Biochemist: Which surface does this minibinder cover? The target is a Mor transcription activator domain-containing protein from Gammaproteobacteria.

Target sequence: MNVLHEIAEVIGPDMAVKLGQLMGGARLYVPAKVTEDHPFSLVLGANTAQKLCDYYCGDVIEVPCKKVFRQVRNDIISREYHSMTPEKENRANILALKYGLTSRQVLNIARLAA

Starting binder: SEEEEAEILKELIELAEQIIEAAKRGEDAEELIERFEEISKKLAEVDEDQGGAVLELVEKSKKYPAKAFELLKQNFKNVLKEMQ

This is the structural model for those sequences.
């Protein structure tokens, strides 16, 4: 799922999650500029929405459905978790805040990938 | 459960349509929005990621309620389609 990883690189992982949760399963035309009331601005905020527009200007993006998106997110979280210093509570808390999850969810994700 | 989530989403779509119509007519939709938020909390119990994002959008989008609820309505229809 290269599109979701690419989007996360452009706007950050927490904003990519929001995009996937609110616009997943959609084909989205990405304009060169967005107004304050454009769906991208409502979901991401004006600054982040403009970053997406600068990168994808004129393209159509297909946002993965929430099930596929969740799998890709979980793979990213698991990879980050296992690359960090093994102080479990700090790793889980840091990633929970970063991805909008609970620490228990992060630990469950990391255990399934092991 | 998927069945529980689907019924919650269908109720949210109906409320979103009513809120959008009220906004287009310049009518007060506060009761409908409060009900929408209540049902969205039930959504968050079965899908924390989506329910949380929905509640955050509603709170932040008070300036553009019709556009926010159009976006939510389309999202819920897409999610229901993918569940089938």
């Amino acid at each position: 799922m290269n599109v979701l990883h690419e989007i996360a690189e452009v706007i950050g992982p927490d904003m990519a999650v929001k995009l996937g949760q609110l616009m997943g399963g959609a084909r989205l035309y990405v304009p060169a500029k967005v107004t304050e009331d454009h769906p991208f601005s409502l979901v991401l905020g004006a600054n982040t929405a403009q970053k997406l527009c600068d990168y994808y200007c004129g393209d159509v993006i297909e946002v993965p459905c929430k099930k596929v998106f969740r799998q890709v997110r979980n793979d990213i979280i698991s990879r980050e978790y296992h690359s960090m210093t093994p102080e479990k509570e700090n790793r889980a808390n840091i990633l929970a805040l970063k991805y909008g999850l609970t620490s228990r969810q992060v630990l469950n994700i990391a255990r399934l990938a092991a | 459960s998927e069945e529980e989530e689907a019924e919650i989403l269908k109720e949210l779509i109906e409320l979103a349509e009513q809120i959008i119509e009220a906004a287009k007519r310049g009518e007060d939709a506060e009761e409908l929005i409060e009900r929408f938020e209540e049902i969205s909390k039930k959504l968050a119990e079965v899908d924390e990621d989506q329910g949380g994002a929905v509640l955050e959008l509603v709170e932040k989008s008070k300036k553009y309620p019709a556009k926010a609820f159009e976006l939510l309505k389309q999202n819920f229809k897409n999610v229901l389609k993918e569940m089938q």

Structural biologist: Mainly through its third and fourth helices, it covers a hydrophobic patch of target L22, P39, L42 and V43, bordered by acidic E36 and D37 and basic K18, K66, R70 and R73. Every structure and binding verdict here is computed from a modeled interface, not measured.

Biochemist: What does L to A at position 57 do? That binder leucine, in helix 3, rests against target L22 and L42.

Structural biologist: It is predicted to be severely damaging, and no reliable binding mode emerges. Alanine is probably too short to cover that hydrophobic surface.

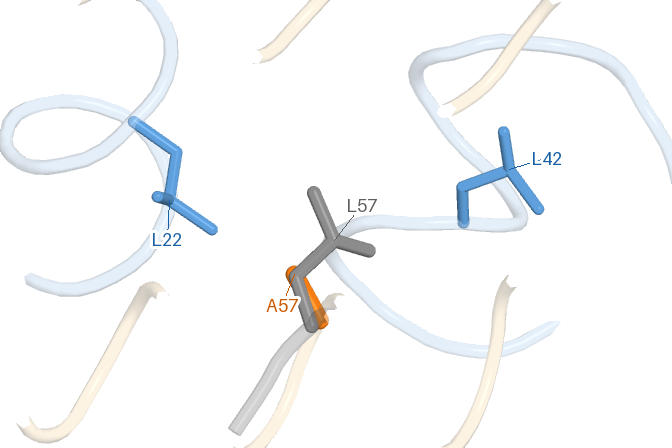
L to A at position 57 beside target L22 and L42, with the old side chain gray, the new one orange and target residues blue. In every panel, a dashed line is a polar contact in that particular model; some don't hold up in repeat predictions, and the text doesn't count them.

Biochemist: And D to A at position 49 with Y to H at position 64? The aspartate pairs with target R73; the loop tyrosine contacts target E36, D37 and L42.

Structural biologist: The pair is predicted to be beneficial and becomes the parent sequence, on which further substitutions build. Binder A49 makes a backbone-to-backbone hydrogen bond with target G100, while H64 stays against target E36 and D37. A small residue may let helix 3 approach more closely, but either substitution could be responsible.

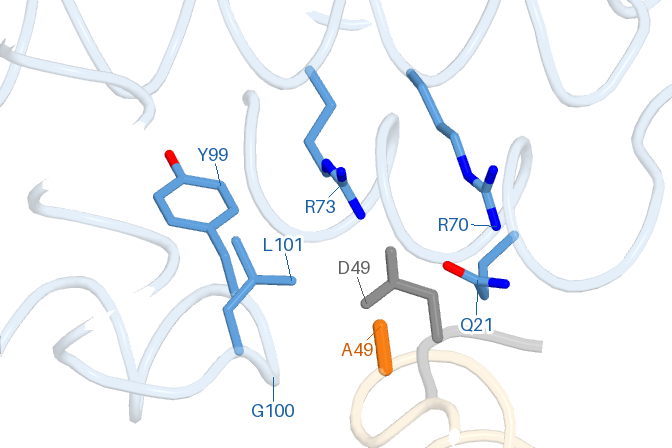
D to A at position 49, with target R73 and G100.

Biochemist: What about A to H at position 49, at that backbone bond, with E to Y at position 56, where glutamate pairs with target K18?

Structural biologist: This is expected to be a much weaker binder. Its placement is uncertain, perhaps because histidine crowds the target loop and tyrosine forfeits a salt bridge.

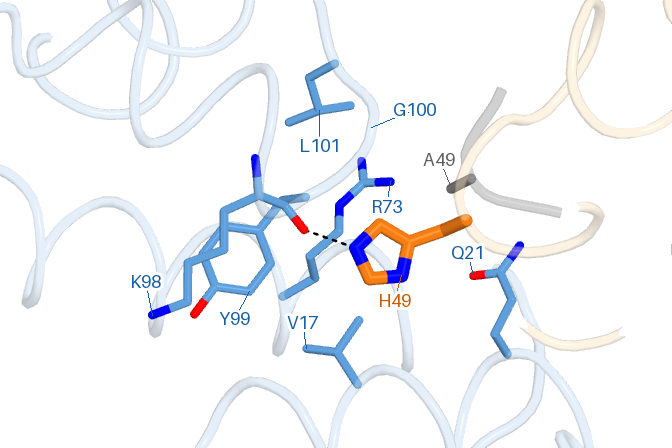
A to H at position 49, near target Y99, G100 and L101.

Biochemist: At those same contacts, how do A to V at position 49 and E to D at position 56 fare?

Structural biologist: They are predicted to diminish binding sharply, leaving no dependable complex. Branched valine may fit poorly, or aspartate may fall short of target K18 despite keeping the charge.

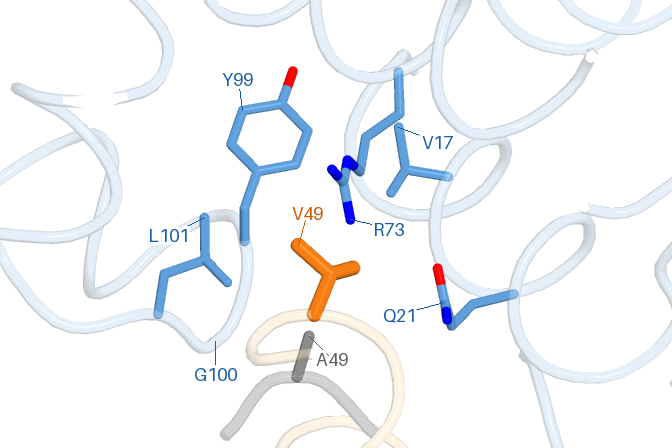
A to V at position 49, near target Q21 and G100.

Biochemist: In helix 4, binder L71 touches target P39. What follows from L to W at position 71?

Structural biologist: It is predicted to be strongly deleterious. Tryptophan reaches target M23, P39 and F40, but binder K67 and N75 lose their packing against target D37 and L22, respectively. The large ring seems to displace its neighbors.

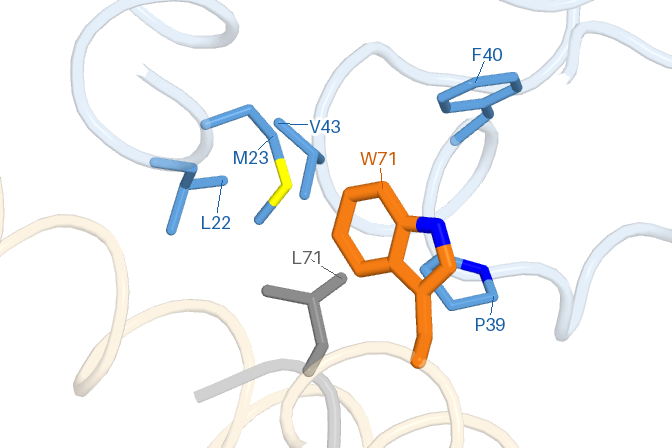
L to W at position 71, among target M23, P39 and F40.

Biochemist: Consider A to V at position 49 with Q to L at position 50. The old residues hydrogen-bond to target G100 and Q21, respectively.

Structural biologist: That variant is far less likely to bind, by the model, and finds no convincing position. Crowding by valine or loss of the glutamine's bond could contribute.

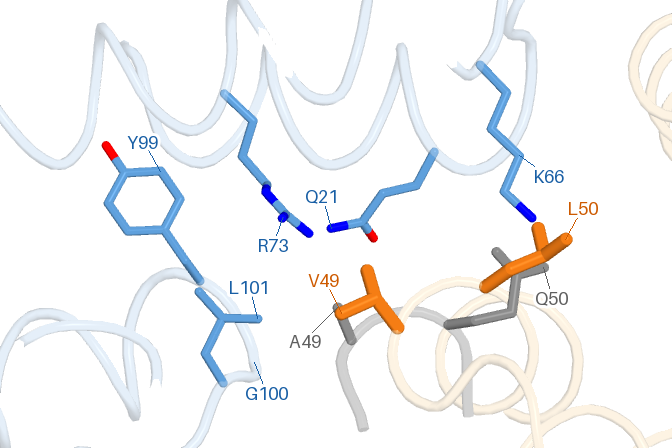
A to V at position 49 and Q to L at position 50, with target Q21, K66 and G100.

Biochemist: And E to S at position 56 with K to W at position 67? These binder residues form salt bridges with target K18 and D37.

Structural biologist: Predicted binding drops steeply, with no trustworthy arrangement to inspect. Neither replacement is charged, so losing both bridges is a plausible cause.

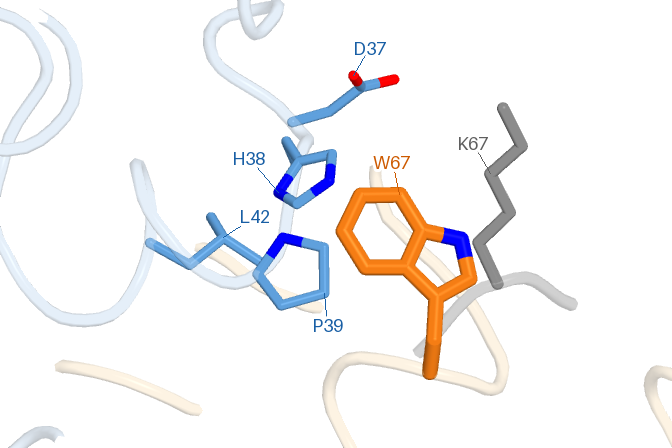
K to W at position 67, beside target D37 and P39.

Biochemist: What of L to K at position 71 with V to P at position 79? The leucine meets target P39, and the valine grazes target K66.

Structural biologist: They are predicted to be highly damaging, and the complex is poorly defined. Lysine brings charge to a hydrophobic patch, and proline may disrupt helix 4.

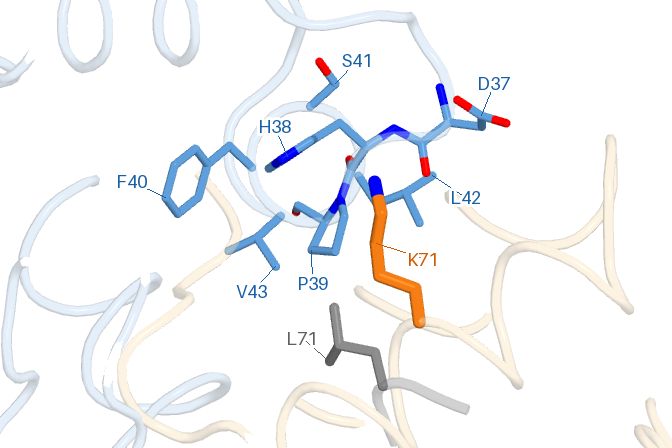
L to K at position 71, overlaid on the parent's pose near target P39 and V43.

Biochemist: Binder D47, in a loop, pairs with target K66 and R70, and binder E48 bonds to the backbone of target T102. What about D to L at position 47 with E to Q at position 48?

Structural biologist: A weaker binder is expected. The leucine only brushes target Q105, the glutamine skims target R104 and Q105, and binder E5 loses its bridge to target K66. Removing acidic partners probably loosens this basic edge.

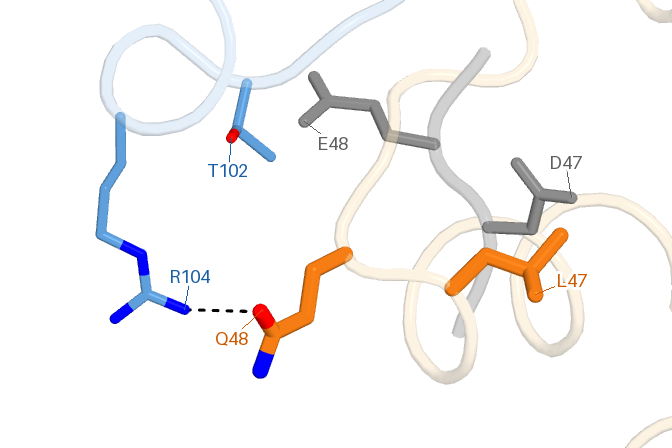
D to L at position 47 and E to Q at position 48 near target T102 and R104, with the old binder overlaid on the new pose.

Biochemist: Suppose E to Q at position 48 comes with Q to W at position 50, where the old residues bond to target T102 and Q21?

Structural biologist: This step is predicted to boost binding greatly and gives the new parent sequence. Binder Q48 bonds to the backbone of target G100, and W50 lies against target Q21 and K66. The ring may shield the nonpolar stems of those side chains, though the two contributions aren't separated.

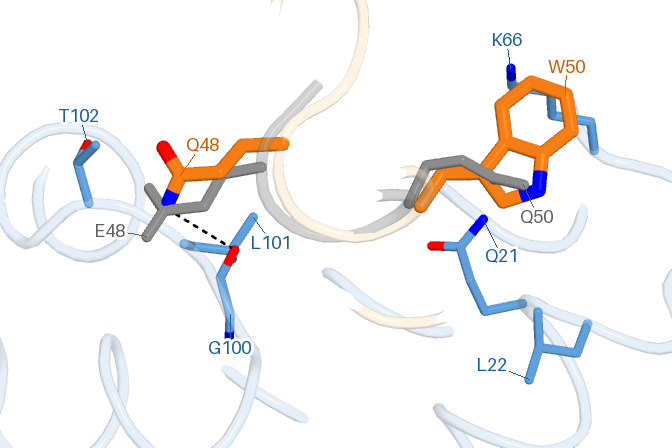
E to Q at position 48 and Q to W at position 50, with target Q21, K66 and G100.

Biochemist: How about L to F at position 71 with N to D at position 75? The leucine now touches target P39 and V43; the asparagine bonds to the backbone of target Q21 and L22.

Structural biologist: The combination is predicted to be very deleterious. Phenylalanine meets target M23 and P39, while aspartate pairs with target K66, which binder D47 releases. The ring may fit badly, and aspartate cannot donate hydrogen bonds as asparagine does.

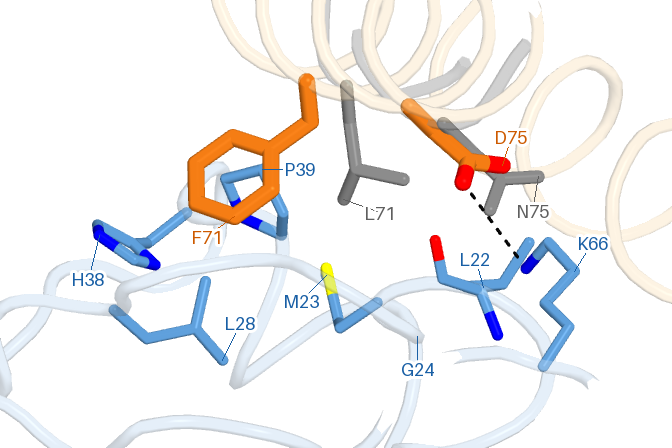
L to F at position 71 and N to D at position 75, with target M23, P39 and K66.

Biochemist: And N to D at position 75, at those backbone bonds, with L to I at position 57, which touches target L42?

Structural biologist: That design is less likely to bind, by the model. Both new residues contact target L22, and aspartate again pairs with target K66, but the bonds to target G100 disappear. The new bridge apparently doesn't repay the lost hydrogen bonds.

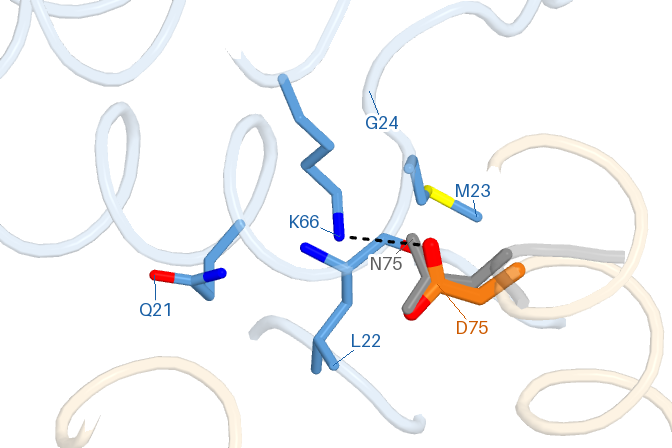
N to D at position 75, near target Q21, L22 and K66.

Biochemist: Take E to Y at position 5, in helix 1, with A to Q at position 49. The old residues engage target K66 and G100.

Structural biologist: A far weaker binder is expected. Glutamine bonds to target R73 and the Y99 backbone and touches target L101, but tyrosine finds no lasting partner. The missing salt bridge may outweigh those gains.

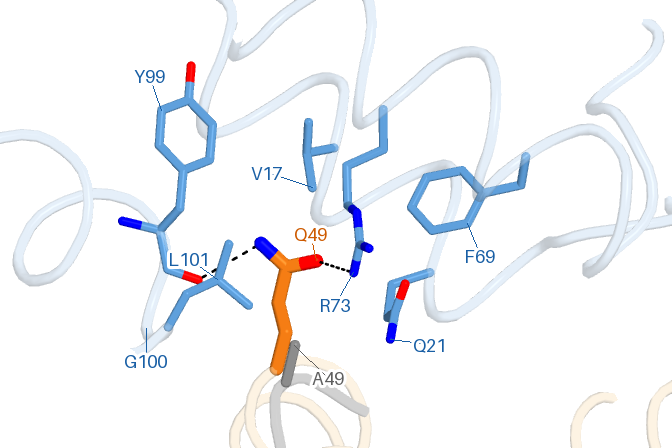
A to Q at position 49, with target R73, Y99 and L101.

Biochemist: What does D to G at position 47 do, given the aspartate's bridges to target K66 and R70?

Structural biologist: It is predicted to be severely damaging, with no settled binding mode. Glycine removes the charge and may also make the loop too flexible.

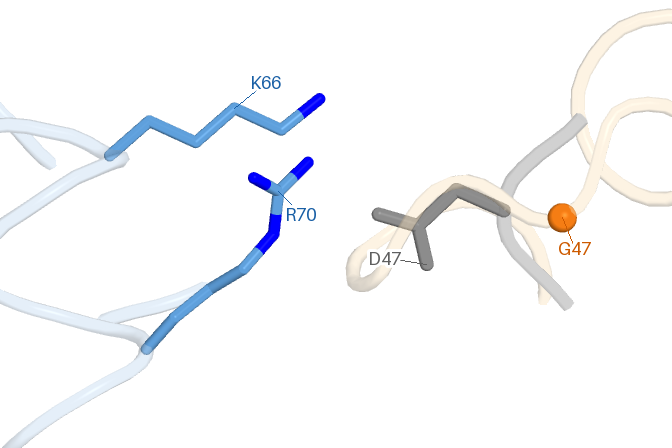
D to G at position 47, overlaid on the parent's pose beside target K66 and R70.

Biochemist: And E to F at position 5 alone, at the other bridge to target K66?

Structural biologist: That is predicted to diminish binding greatly. Phenylalanine makes no stable target contact, and binder Q48 loses its bond to target G100. As with tyrosine, a ring seems a poor exchange for the charge.

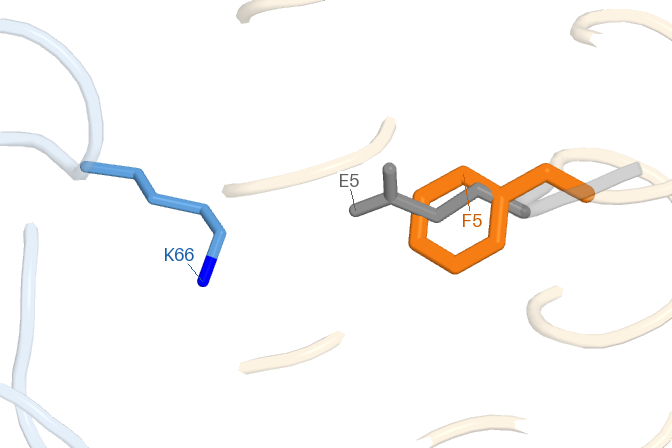
E to F at position 5, with target K66.

Biochemist: Binder W50 lies against target Q21 and K66. What happens with W to D at position 50?

Structural biologist: Binding becomes much less likely, by the model. Aspartate bonds to target Q21 and pairs with target K66 and R70, yet binder D47 loses one bridge and the bonds to target G100 vanish. This site appears to need broad packing more than another charge.

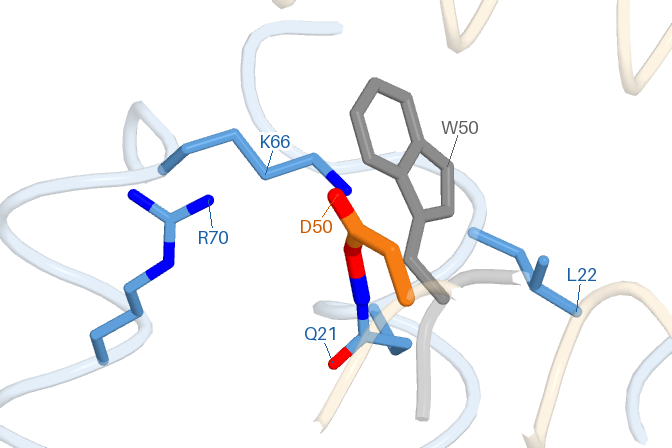
W to D at position 50, with target Q21, K66 and R70.

Biochemist: What about L to W at position 71, facing target P39 and V43, with N to I at position 75, facing the backbone of target Q21 and L22?

Structural biologist: Together they are predicted to be strongly deleterious. Both touch target M23, and tryptophan keeps target P39 but not V43. Isoleucine's side chain cannot hydrogen-bond, and the ring is probably too bulky again.

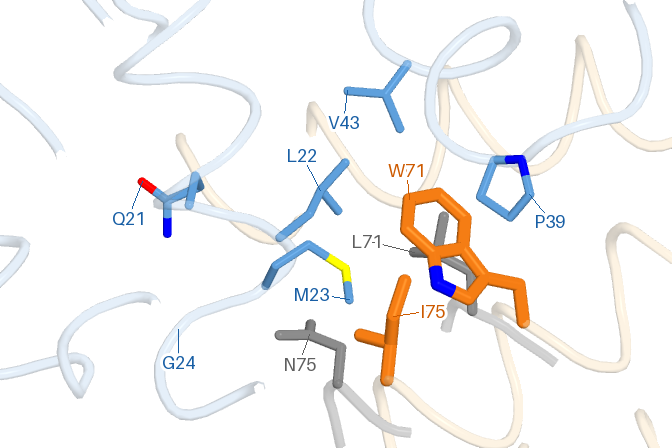
L to W at position 71 and N to I at position 75, with target L22, M23 and P39.

Biochemist: And A to I at position 29, in helix 2, where alanine has no persistent target contact?

Structural biologist: It is predicted to be advantageous and is kept. Isoleucine also stays off the target, while binder H64 gains packing against target D37 and L42. The effect may be indirect; the contacts at position 29 don't explain it.

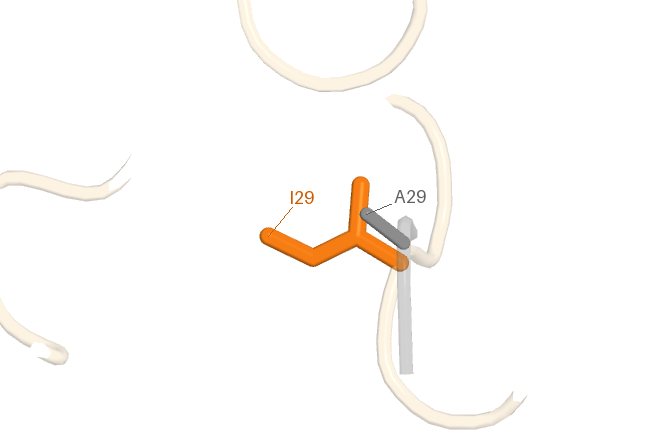
A to I at position 29, with no target residue close enough to draw.

Biochemist: Which design comes out best overall?

Structural biologist: The one carrying I29, Q48, A49, W50 and H64, expected to be a much stronger binder than the start: SEEEEAEILKELIELAEQIIEAAKRGEDIEELIERFEEISKKLAEVDQAWGGAVLELVEKSKKHPAKAFELLKQNFKNVLKEMQ

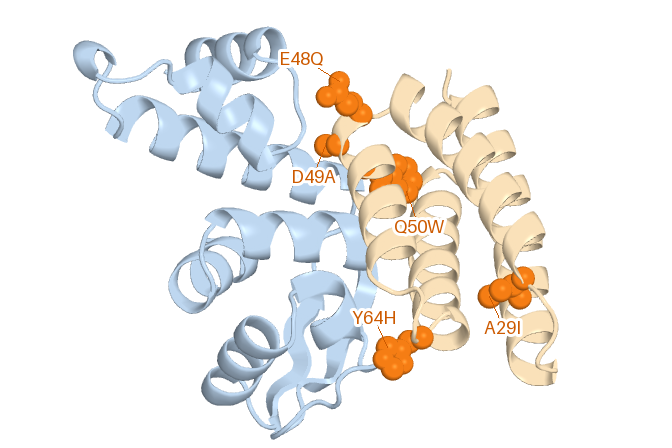
The final complex, with the target pale blue, the binder pale orange and side chains that differ from the start as orange spheres.

Biochemist: So what does this target want from a binder?

Structural biologist: The predictions favor leucines at binder positions 57 and 71 over the hydrophobic patch, tryptophan at 50 against target Q21 and K66, and acidic residues at 5 and 47 facing target K66 and R70. Less certainly, since the evidence comes from paired substitutions, they favor binder Q48 and a small A49 beside target G100, H64 near target D37, N75 for bonds to the target backbone, and binder E56 and K67 opposite target K18 and D37. They disfavor shrinking position 57, putting rings at 5 or 71, and trading established packing or backbone bonds for extra salt bridges.